The target is a DUF7665 domain-containing protein from the Burkholderiaceae, and the sequence used here may be a single domain of it. The binding site is one face of a helix together with part of a nearby strand.

Target sequence: MATGVMTPDERAFRGDLRKAPFMLGELEGRWKLESLEWPNALIDVTARDGLPYRLRFDLTNYPAAPPTARLWSRVENAALAPGLFPRSITGSGRVKDVFRTDWMNGTALYLPCDRTALAGHESWLQQMPSKRWQPSVGITHYLELVHELLNCPDYAPPAGA

The starting design is a 63-residue minibinder: DKELEEILDILMPRLNYLERRLKAEIAATGTDESPIARDLQAQIEVVRRPAIPVLREIIRREQ

The predicted pose of the binder on its target:
């Protein structure tokens, strides 16, 4: 049905955009919705040095299914080059563990709340319960996890930023 | 909560409008530093500043 009837998953996502936690994140400059062409959203998340990182989400079956996201170039509107990924200050810390260039060719964030990453890692649901996808909280849960990571002490910008 | 939501119903549409105008101005001029862009940024701040504590209080009450 392509005649303008909004699907329930898109309606749920648009409803979450109007909730206070999402709106506060935007107003505080923590994240910003840049485009929504269902089922894909481009959302920028601000790191502690002010650098924005664009995530391209696939929101299919939101919120029952977790979203999956990859880093996206704001300039080229295409997959972000691996040299522009956020880095770990130590080279092997939390930031590198999540923003992987070597896993799945960087096509998803390595997070328990990510649909792609959870496949084959279902033990993460017991090991890291606070990072599980939470359908009742929705996209803000994913964004808070990414924002915390990009604002933690281990975060460093790419060398060629 | 109804009072806070009524405040947001006034503030958020104005903010969304101003941000759409700022985005259009930046696209047309290639810069966020034109006189019009700077004025829009100032207007956004006037609306943003009261909206933030309203949103924080809504979240606090829902916890």
């Amino acid at each position: 049905m392509a005649t303008g009837v909004m699907t329930p998953d898109e309606r749920a996502f648009r409803g979450d955009l109007r909730k206070a936690p999402f709106m506060l994140g935007e107003l505080e400059g923590r994240w910003k919705l840049e485009s929504l062409e269902w089922p894909n959203a481009l959302i920028d998340v601000t790191a502690r040095d002010g650098l924005p990182y664009r995530l391209r989400f696939d929101l299919t079956n939101y919120p029952a299914a977790p979203p999956t996201a990859r880093l996206w170039s704001r300039v080229e509107n295409a997959a972000l080059a691996p040299g522009l990924f956020p880095r770990s200050i130590t080279g092997s810390g939390r930031v590198k563990d999540v923003f992987r260039t070597d896993w799945m060719n960087g096509t998803a964030l390595y997070l328990p709340c990510d649909r792609t990453a959870l496949a084959g890692h279902e033990s993460w649901l017991q090991q890291m319960p606070s990072k599980r996808w939470q359908p009742s909280v929705g996209i803000t849960h994913y964004l808070e996890l990414v924002h915390e990571l990009l604002n933690c002490p281990d975060y460093a910008p790419p060398a060629g930023a | 909560d109804k009072e806070l939501e009524e405040i947001l119903d006034i503030l958020m549409p104005r903010l969304n409008y101003l941000e759409r105008r700022l985005k259009a101005e930046i696209a047309a001029t290639g810069t966020d530093e034109s006189p019009i862009a700077r004025d829009l940024q100032a207007q956004i701040e006037v609306v943003r500043r009261p909206a933030i504590p309203v949103l924080r209080e809504i979240i606090r009450r829902e916890q």

On the target, the helix presents nonpolar Ala20, Pro21, Met23, Leu24 and Leu27 beside acidic Glu26 and Glu28, while the strand adds Lys32 and Glu34. The binder meets this surface with two helices. Every replacement is made in the binder, on the running best, which at first is the starting design. However plausible they look, all structures and binding outcomes here are computed, not measured.

The first trial changes Leu55 to Ile and Arg56 to Leu in the binder's second helix. Leu55 rests on target Ala20, Met23 and Leu24, while Arg56 lies against Leu24 and forms a salt bridge with Glu28. In this variant, predicted recognition of the target is far poorer than in the running best. No reliable bound arrangement emerges, so the cause is uncertain: isoleucine branches nearer the backbone and may fit badly, and leucine cannot form a salt bridge.

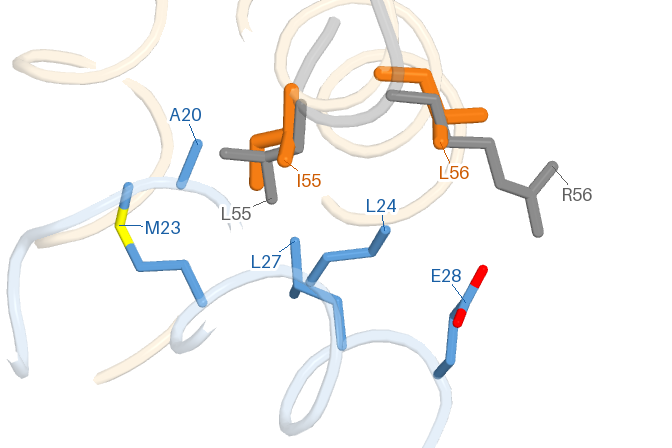
Leu55 to Ile and Arg56 to Leu, with old side chains gray, new ones orange, and target Ala20, Met23, Leu24, Leu27 and Glu28 blue. Dashes in these pictures mark polar contacts in a single prediction; the text counts only contacts that most of the models share.

Next come Leu55 to Phe and Ile58 to Ala, at positions that both touch target Ala20. Grafting them onto the running best greatly loosens its modelled grip. The binder cannot be placed with confidence. The ring may crowd the target helix, and alanine may leave a gap.

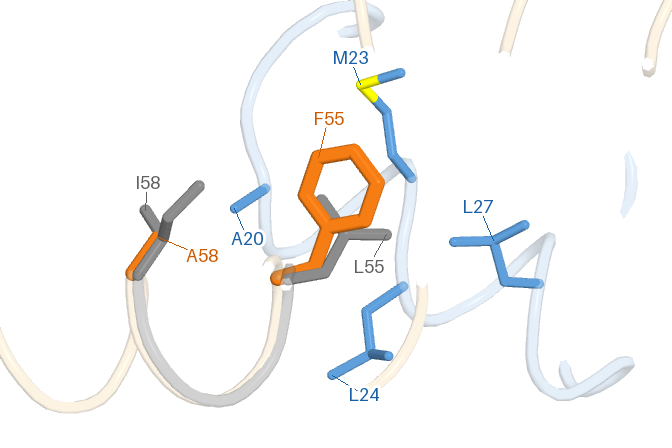
Leu55 to Phe and Ile58 to Ala beside target Ala20, Met23, Leu24 and Leu27.

Glu19 to Trp, in the first helix, is paired with Arg56 to Ser. The old residues form salt bridges with target Lys32 and Glu28, respectively. This variant is predicted to behave as a compromised binder. Trp19 settles on target Glu26 and Leu27, but Ser56 only grazes Leu24, and the new packing apparently does not make up for what is lost.

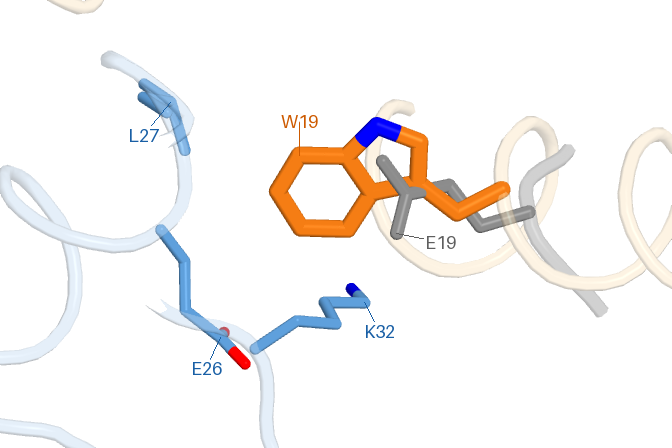
Glu19 to Trp with target Glu26, Leu27 and Lys32.

Leu55 to Lys and Arg56 to Gln alter the neighbors that share target Leu24. Together they seem to diminish computed affinity sharply, and no dependable pose is found. A likely difficulty is burying lysine's charge against a nonpolar surface, although the charge that paired with target Glu28 is also gone.

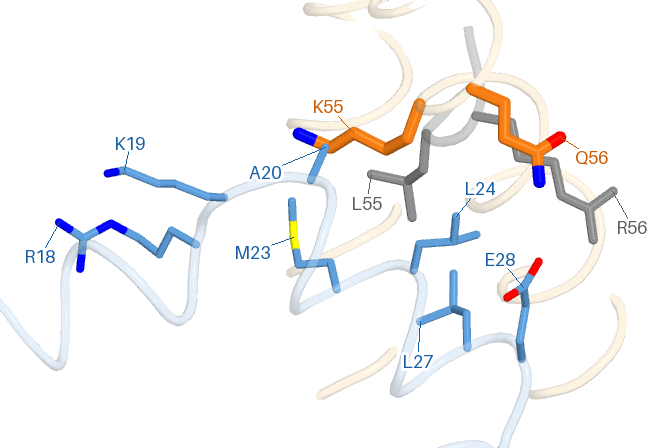
Leu55 to Lys and Arg56 to Gln, laid onto the earlier design's pose, near target Ala20, Met23, Leu24 and Glu28.

Another trial changes Leu15 to Ile, where the first helix meets target Leu27, and Arg56 to Glu, opposite target Glu28. With this pair, the design ends up binding worse in the prediction. Ile15 keeps its contact, but Glu56 brings a negative charge close to Glu28, probably causing repulsion. Binder Arg48 also loses its hydrogen bond to the backbone of target Leu27, although binder Leu55 now reaches that residue.

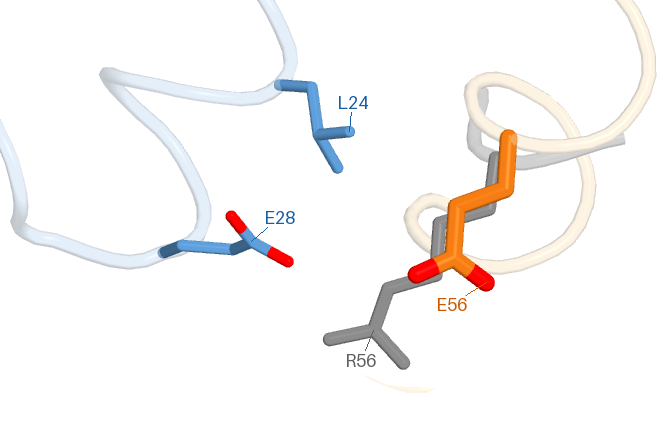
Arg56 to Glu with target Leu24 and Glu28.

Ile36 to Asp and Gln43 to Met affect second-helix residues with no lasting target contact. When assessed, the binder is predicted to perform much like the running best, and the pair is not kept. Neither new residue engages the target, which probably explains the tolerance.

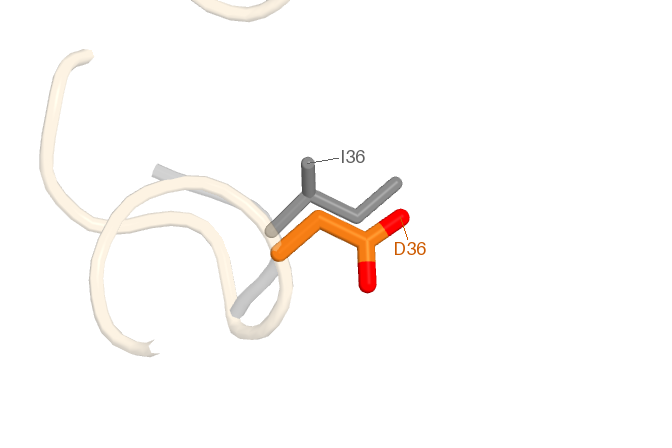
Ile36 to Asp, with no target residue close enough to be drawn.

Lys23 to Met comes with Ile58 to Val. Binder Lys23 has no steady partner, while Ile58 leans on target Ala20. In this variant, modelled recognition is poorer than in the running best. Val58 still meets Ala20 and the new methionine stays free of the target, so the contacts do not explain the decline.

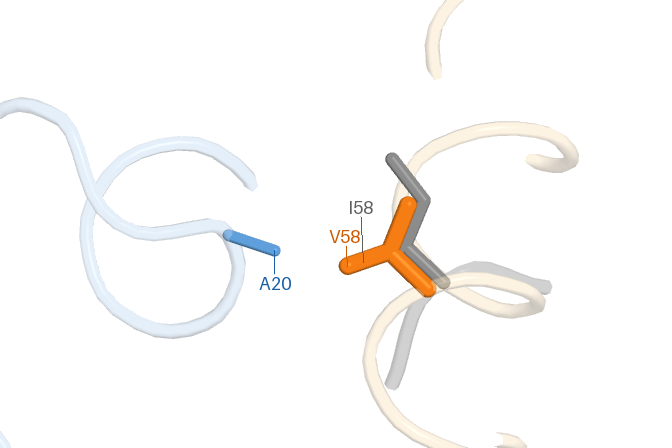
Ile58 to Val next to target Ala20.

In the first helix, Leu8 to Phe joins Glu19 to Gln. Leu8 only brushes target Met23, and Glu19 pairs with target Lys32. Grafting these onto the running best is expected to loosen its grip greatly. Phe8 packs against target Met23 and binder Leu55 gains target Leu27, but Gln19 has no partner and binder Met12 comes off Leu27. The missing salt bridge, or packing disturbed by the ring, could be responsible.

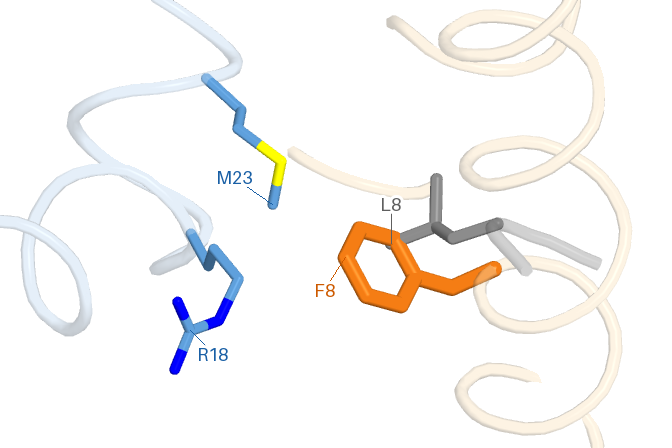
Leu8 to Phe with target Arg18 and Met23.

Leu55 to Phe is now combined with Ile59 to Ala. Both old residues cover target Ala20 and Leu24, and Ile59 also meets Pro21. The variant behaves in the model as a severely compromised binder, with no trustworthy pose. Both Phe55 variants fare alike, which casts suspicion on the ring, but each also trims a contacting isoleucine.

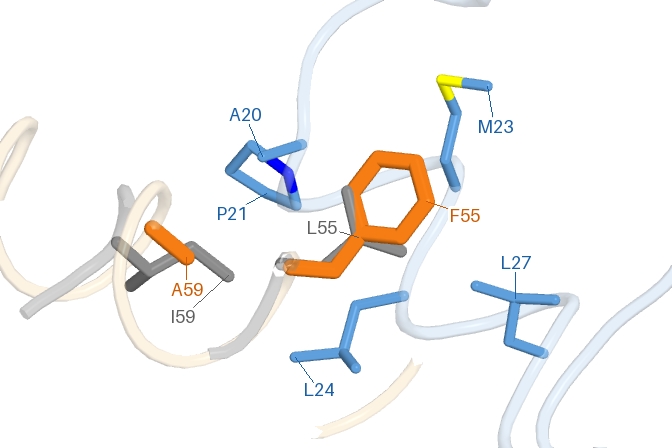
Leu55 to Phe and Ile59 to Ala near target Ala20, Pro21, Met23, Leu24 and Leu27.

Met12 to Trp replaces a residue lying across target Met23 and Leu27, while Arg56 to Gln replaces the partner of target Glu28. The pair seems to diminish predicted affinity. Trp12 keeps methionine's contacts, Gln56 stays on target Leu24, and binder Leu55 gains Leu27. With the packing preserved, the lost salt bridge is a reasonable suspect, though tryptophan's bulk may contribute.

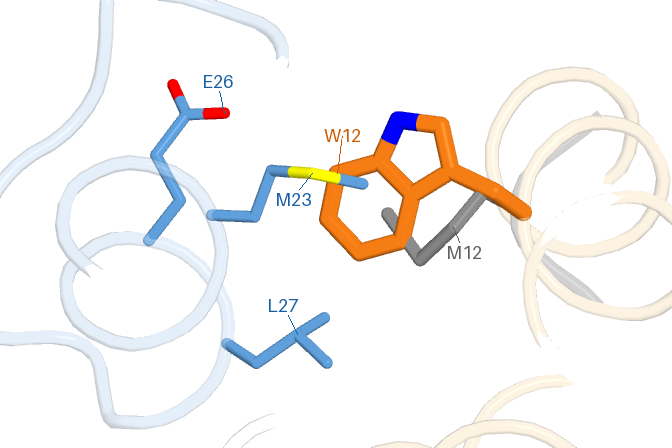
Met12 to Trp with target Met23, Glu26 and Leu27.

Leu15 to Ile and Glu19 to Trp are then tried together. Leu15 touches target Leu27, and Glu19 bridges to target Lys32. With these two, the design ends up binding better in the prediction and becomes the running best. Ile15 stays on Leu27, while Trp19 spreads over target Glu26, Leu27 and Lys32. Even charged side chains have nonpolar stems, and covering them with a broad ring may be worth more than an exposed salt bridge. Each replacement appeared earlier beside a change at Arg56, which now looks the likelier cause of those setbacks.

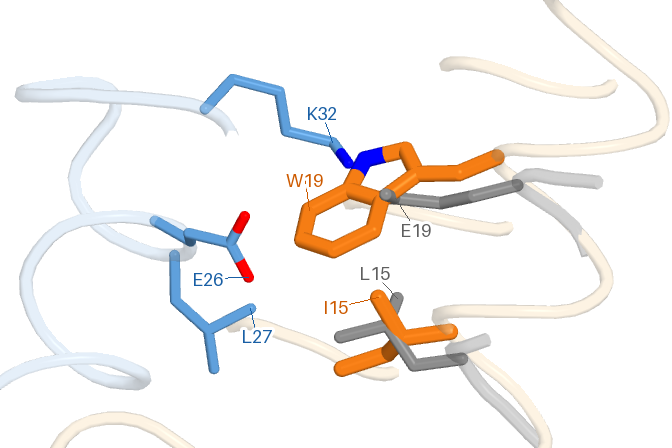
Glu19 to Trp and Leu15 to Ile with target Glu26, Leu27 and Lys32.

On this background come Asn16 to Asp and Trp19 to Lys. Asn16 has no steady contact, whereas Trp19 spans the target's helix and strand. On assessment, the binder is predicted to underperform the running best. Asp16 finds no partner and Lys19 merely skims target Leu27, suggesting that a thin, flexible chain cannot stand in for the ring.

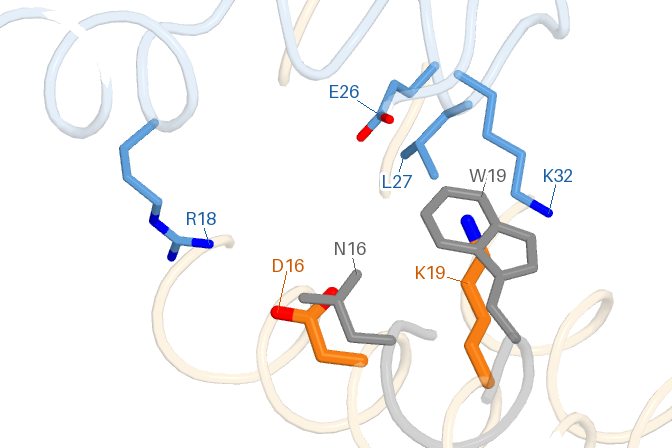
Trp19 to Lys and Asn16 to Asp near target Arg18, Glu26, Leu27 and Lys32.

Lys23 to Gln accompanies Ile52 to Glu. Binder Lys23 now lightly touches target Glu34, and Ile52, in the second helix, sits on target Leu24 and Leu27. In this variant, computed recognition is far poorer than in the running best. Gln23 makes no steady contact, Glu52 leaves Leu24 and lies near target Glu28, and binder Met12 and Trp19 both lose Leu27. An acid placed among leucines and beside another acid probably unsettles the wider interface.

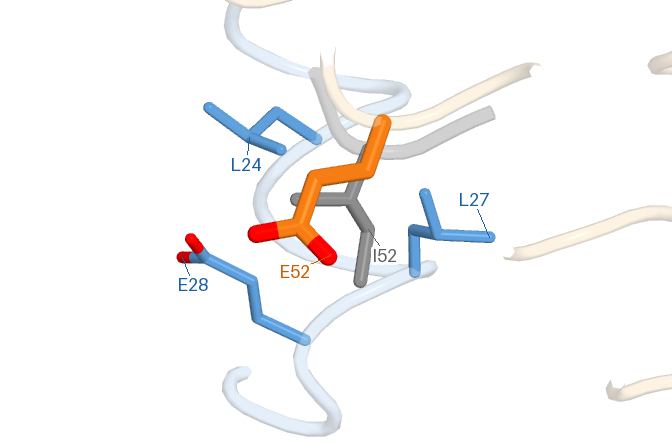
Ile52 to Glu with target Leu24, Leu27 and Glu28.

Trp19 to Lys is also tried with Glu62 to Gln. The tryptophan covers target Glu26, Leu27 and Lys32, while Glu62 has no regular partner. Grafting this pair onto the running best loosens its predicted grip. Lys19 again scarcely reaches target Leu27 and Gln62 stays unengaged, so the repeated result points toward position 19.

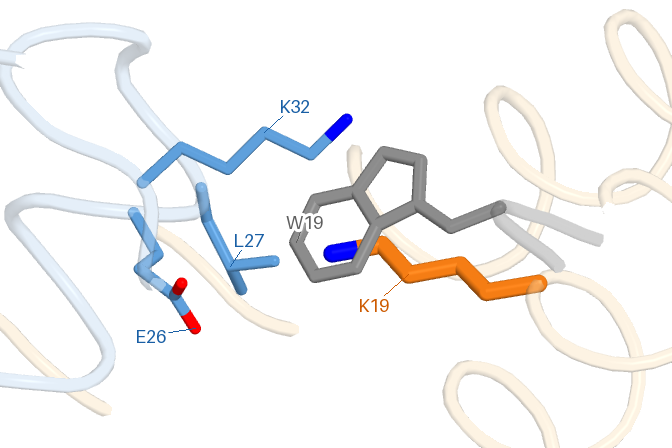
Trp19 to Lys beside target Glu26, Leu27 and Lys32.

Trp19 to Arg and Ile36 to Arg change that same ring and a residue away from the interface. The variant is modelled as a compromised binder. Arg36 makes no lasting contact, and Arg19 only brushes target Glu26, Leu27 and Lys32. Arginine seems to have the reach but not the broad nonpolar face.

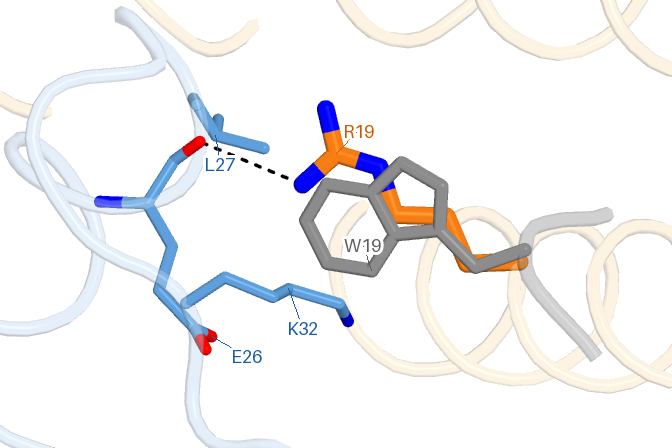
Trp19 to Arg with target Glu26, Leu27 and Lys32.

Glu5 to Tyr, at a position without steady contact, is paired with Trp19 to Glu, which swaps the ring on target Lys32 for the original residue. This seems to diminish modelled affinity. Tyr5 gains no partner, and Glu19 recovers its salt bridge with Lys32. Since Ile15 is still present, the result suggests that tryptophan's packing outweighs the bridge, although Tyr5 clouds the comparison.

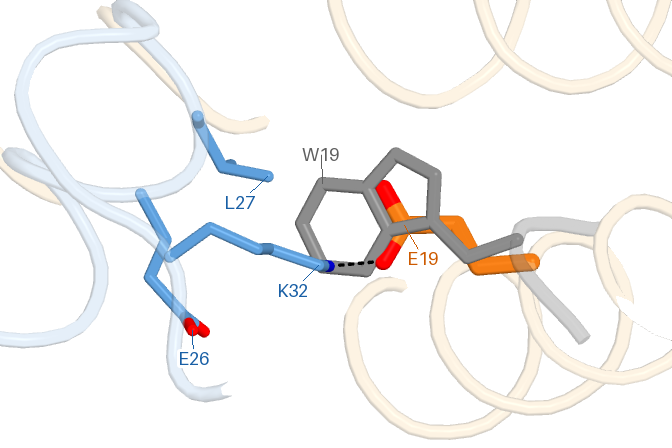
Trp19 to Glu with target Glu26, Leu27 and Lys32.

Leu55 to Pro and Ile59 to Val return to the second helix. Leu55 now contacts target Ala20, Met23, Leu24 and Leu27, and Ile59 covers Ala20, Pro21 and Leu24. As for this pair, the design is predicted to end up binding far worse, with no convincing placement on the target. Proline lacks a backbone amide hydrogen and may distort the helix, while valine shortens a packing side chain.

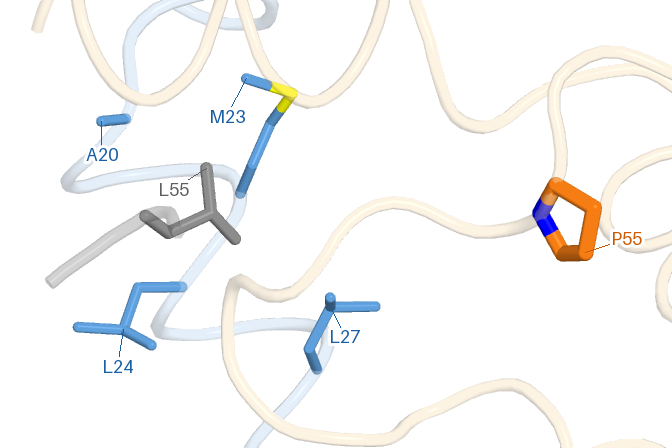
Leu55 to Pro, laid onto the earlier design's pose, near target Ala20, Met23, Leu24 and Leu27.

Leu8 to Ile and Arg56 to Phe replace a residue that grazes target Met23 and one that engages target Leu24 and Glu28. When assessed, the binder falls far short of the running best in computed binding. Its pose shifts, Ile8 loses touch, and Phe56 retains Leu24 without the salt bridge. Packing alone again appears insufficient at position 56, though Ile8 may share the blame.

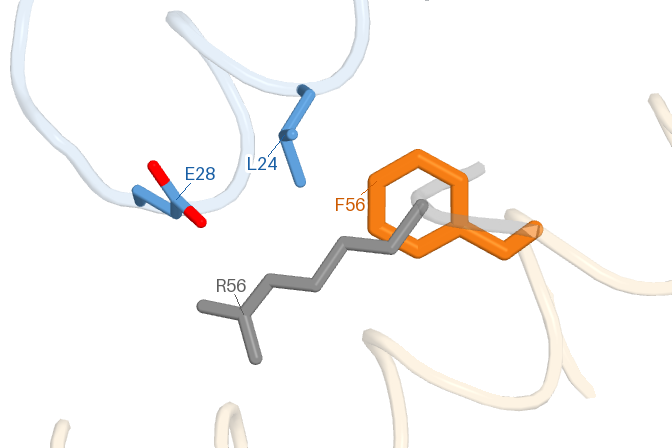
Arg56 to Phe with target Leu24 and Glu28.

Asn16 to Tyr and Pro53 to Val change one residue in each helix, neither in steady contact with the target. In this variant, predicted recognition is improved over the running best, and both replacements are kept. Tyr16 lightly touches target Met23 and Glu26, while Val53 has no steady partner. Such faint contacts explain little: tyrosine may extend the interface's edge, or removing proline may steady the second helix.

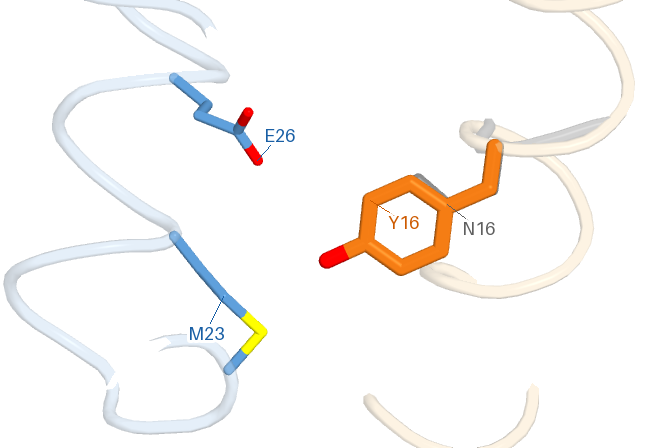
Asn16 to Tyr with target Met23 and Glu26.

That variant is the overall best and is predicted to bind far better than the starting design. It carries Leu15 to Ile, Asn16 to Tyr, Glu19 to Trp and Pro53 to Val, and its interface is modelled with confidence.

Final sequence: DKELEEILDILMPRIYYLWRRLKAEIAATGTDESPIARDLQAQIEVVRRPAIVVLREIIRREQ

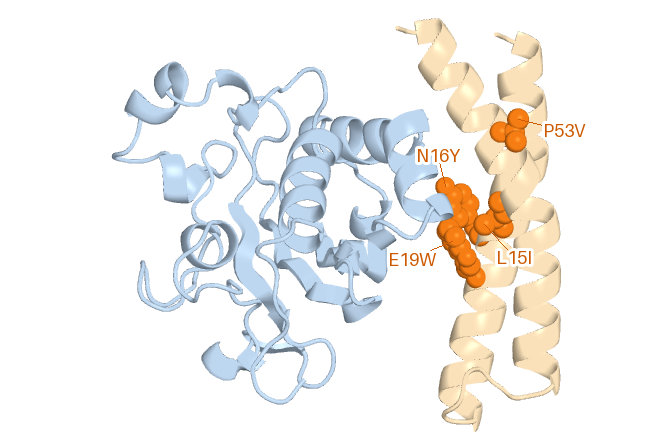
The whole final complex, with the target pale blue, the binder pale orange, and side chains that differ from the start as orange spheres.

The predictions favor a binder that covers the target helix with nonpolar side chains. Binder Ile52, Leu55, Ile58 and Ile59 together cover target Ala20, Pro21, Met23, Leu24 and Leu27, while binder Met12 and Ile15 close in on Leu27. Around this core, they favor tryptophan at 19 over target Glu26, Leu27 and Lys32, and arginine at 56, which both packs against target Leu24 and pairs with Glu28. In the final model, binder Arg48 also hydrogen-bonds to the target's Leu27 backbone, and binder Lys23 pairs with target Glu34. Tyr16 and Val53 are supported only as a pair.

Because replacements always came in twos, the cautions are inferences too. The predictions disfavor exchanging Leu55 for isoleucine, phenylalanine, lysine or proline, placing an acid at 52 or 56 near target Glu28, giving up Arg56, trading Trp19 for a charged residue, and shortening the isoleucines at 58 and 59.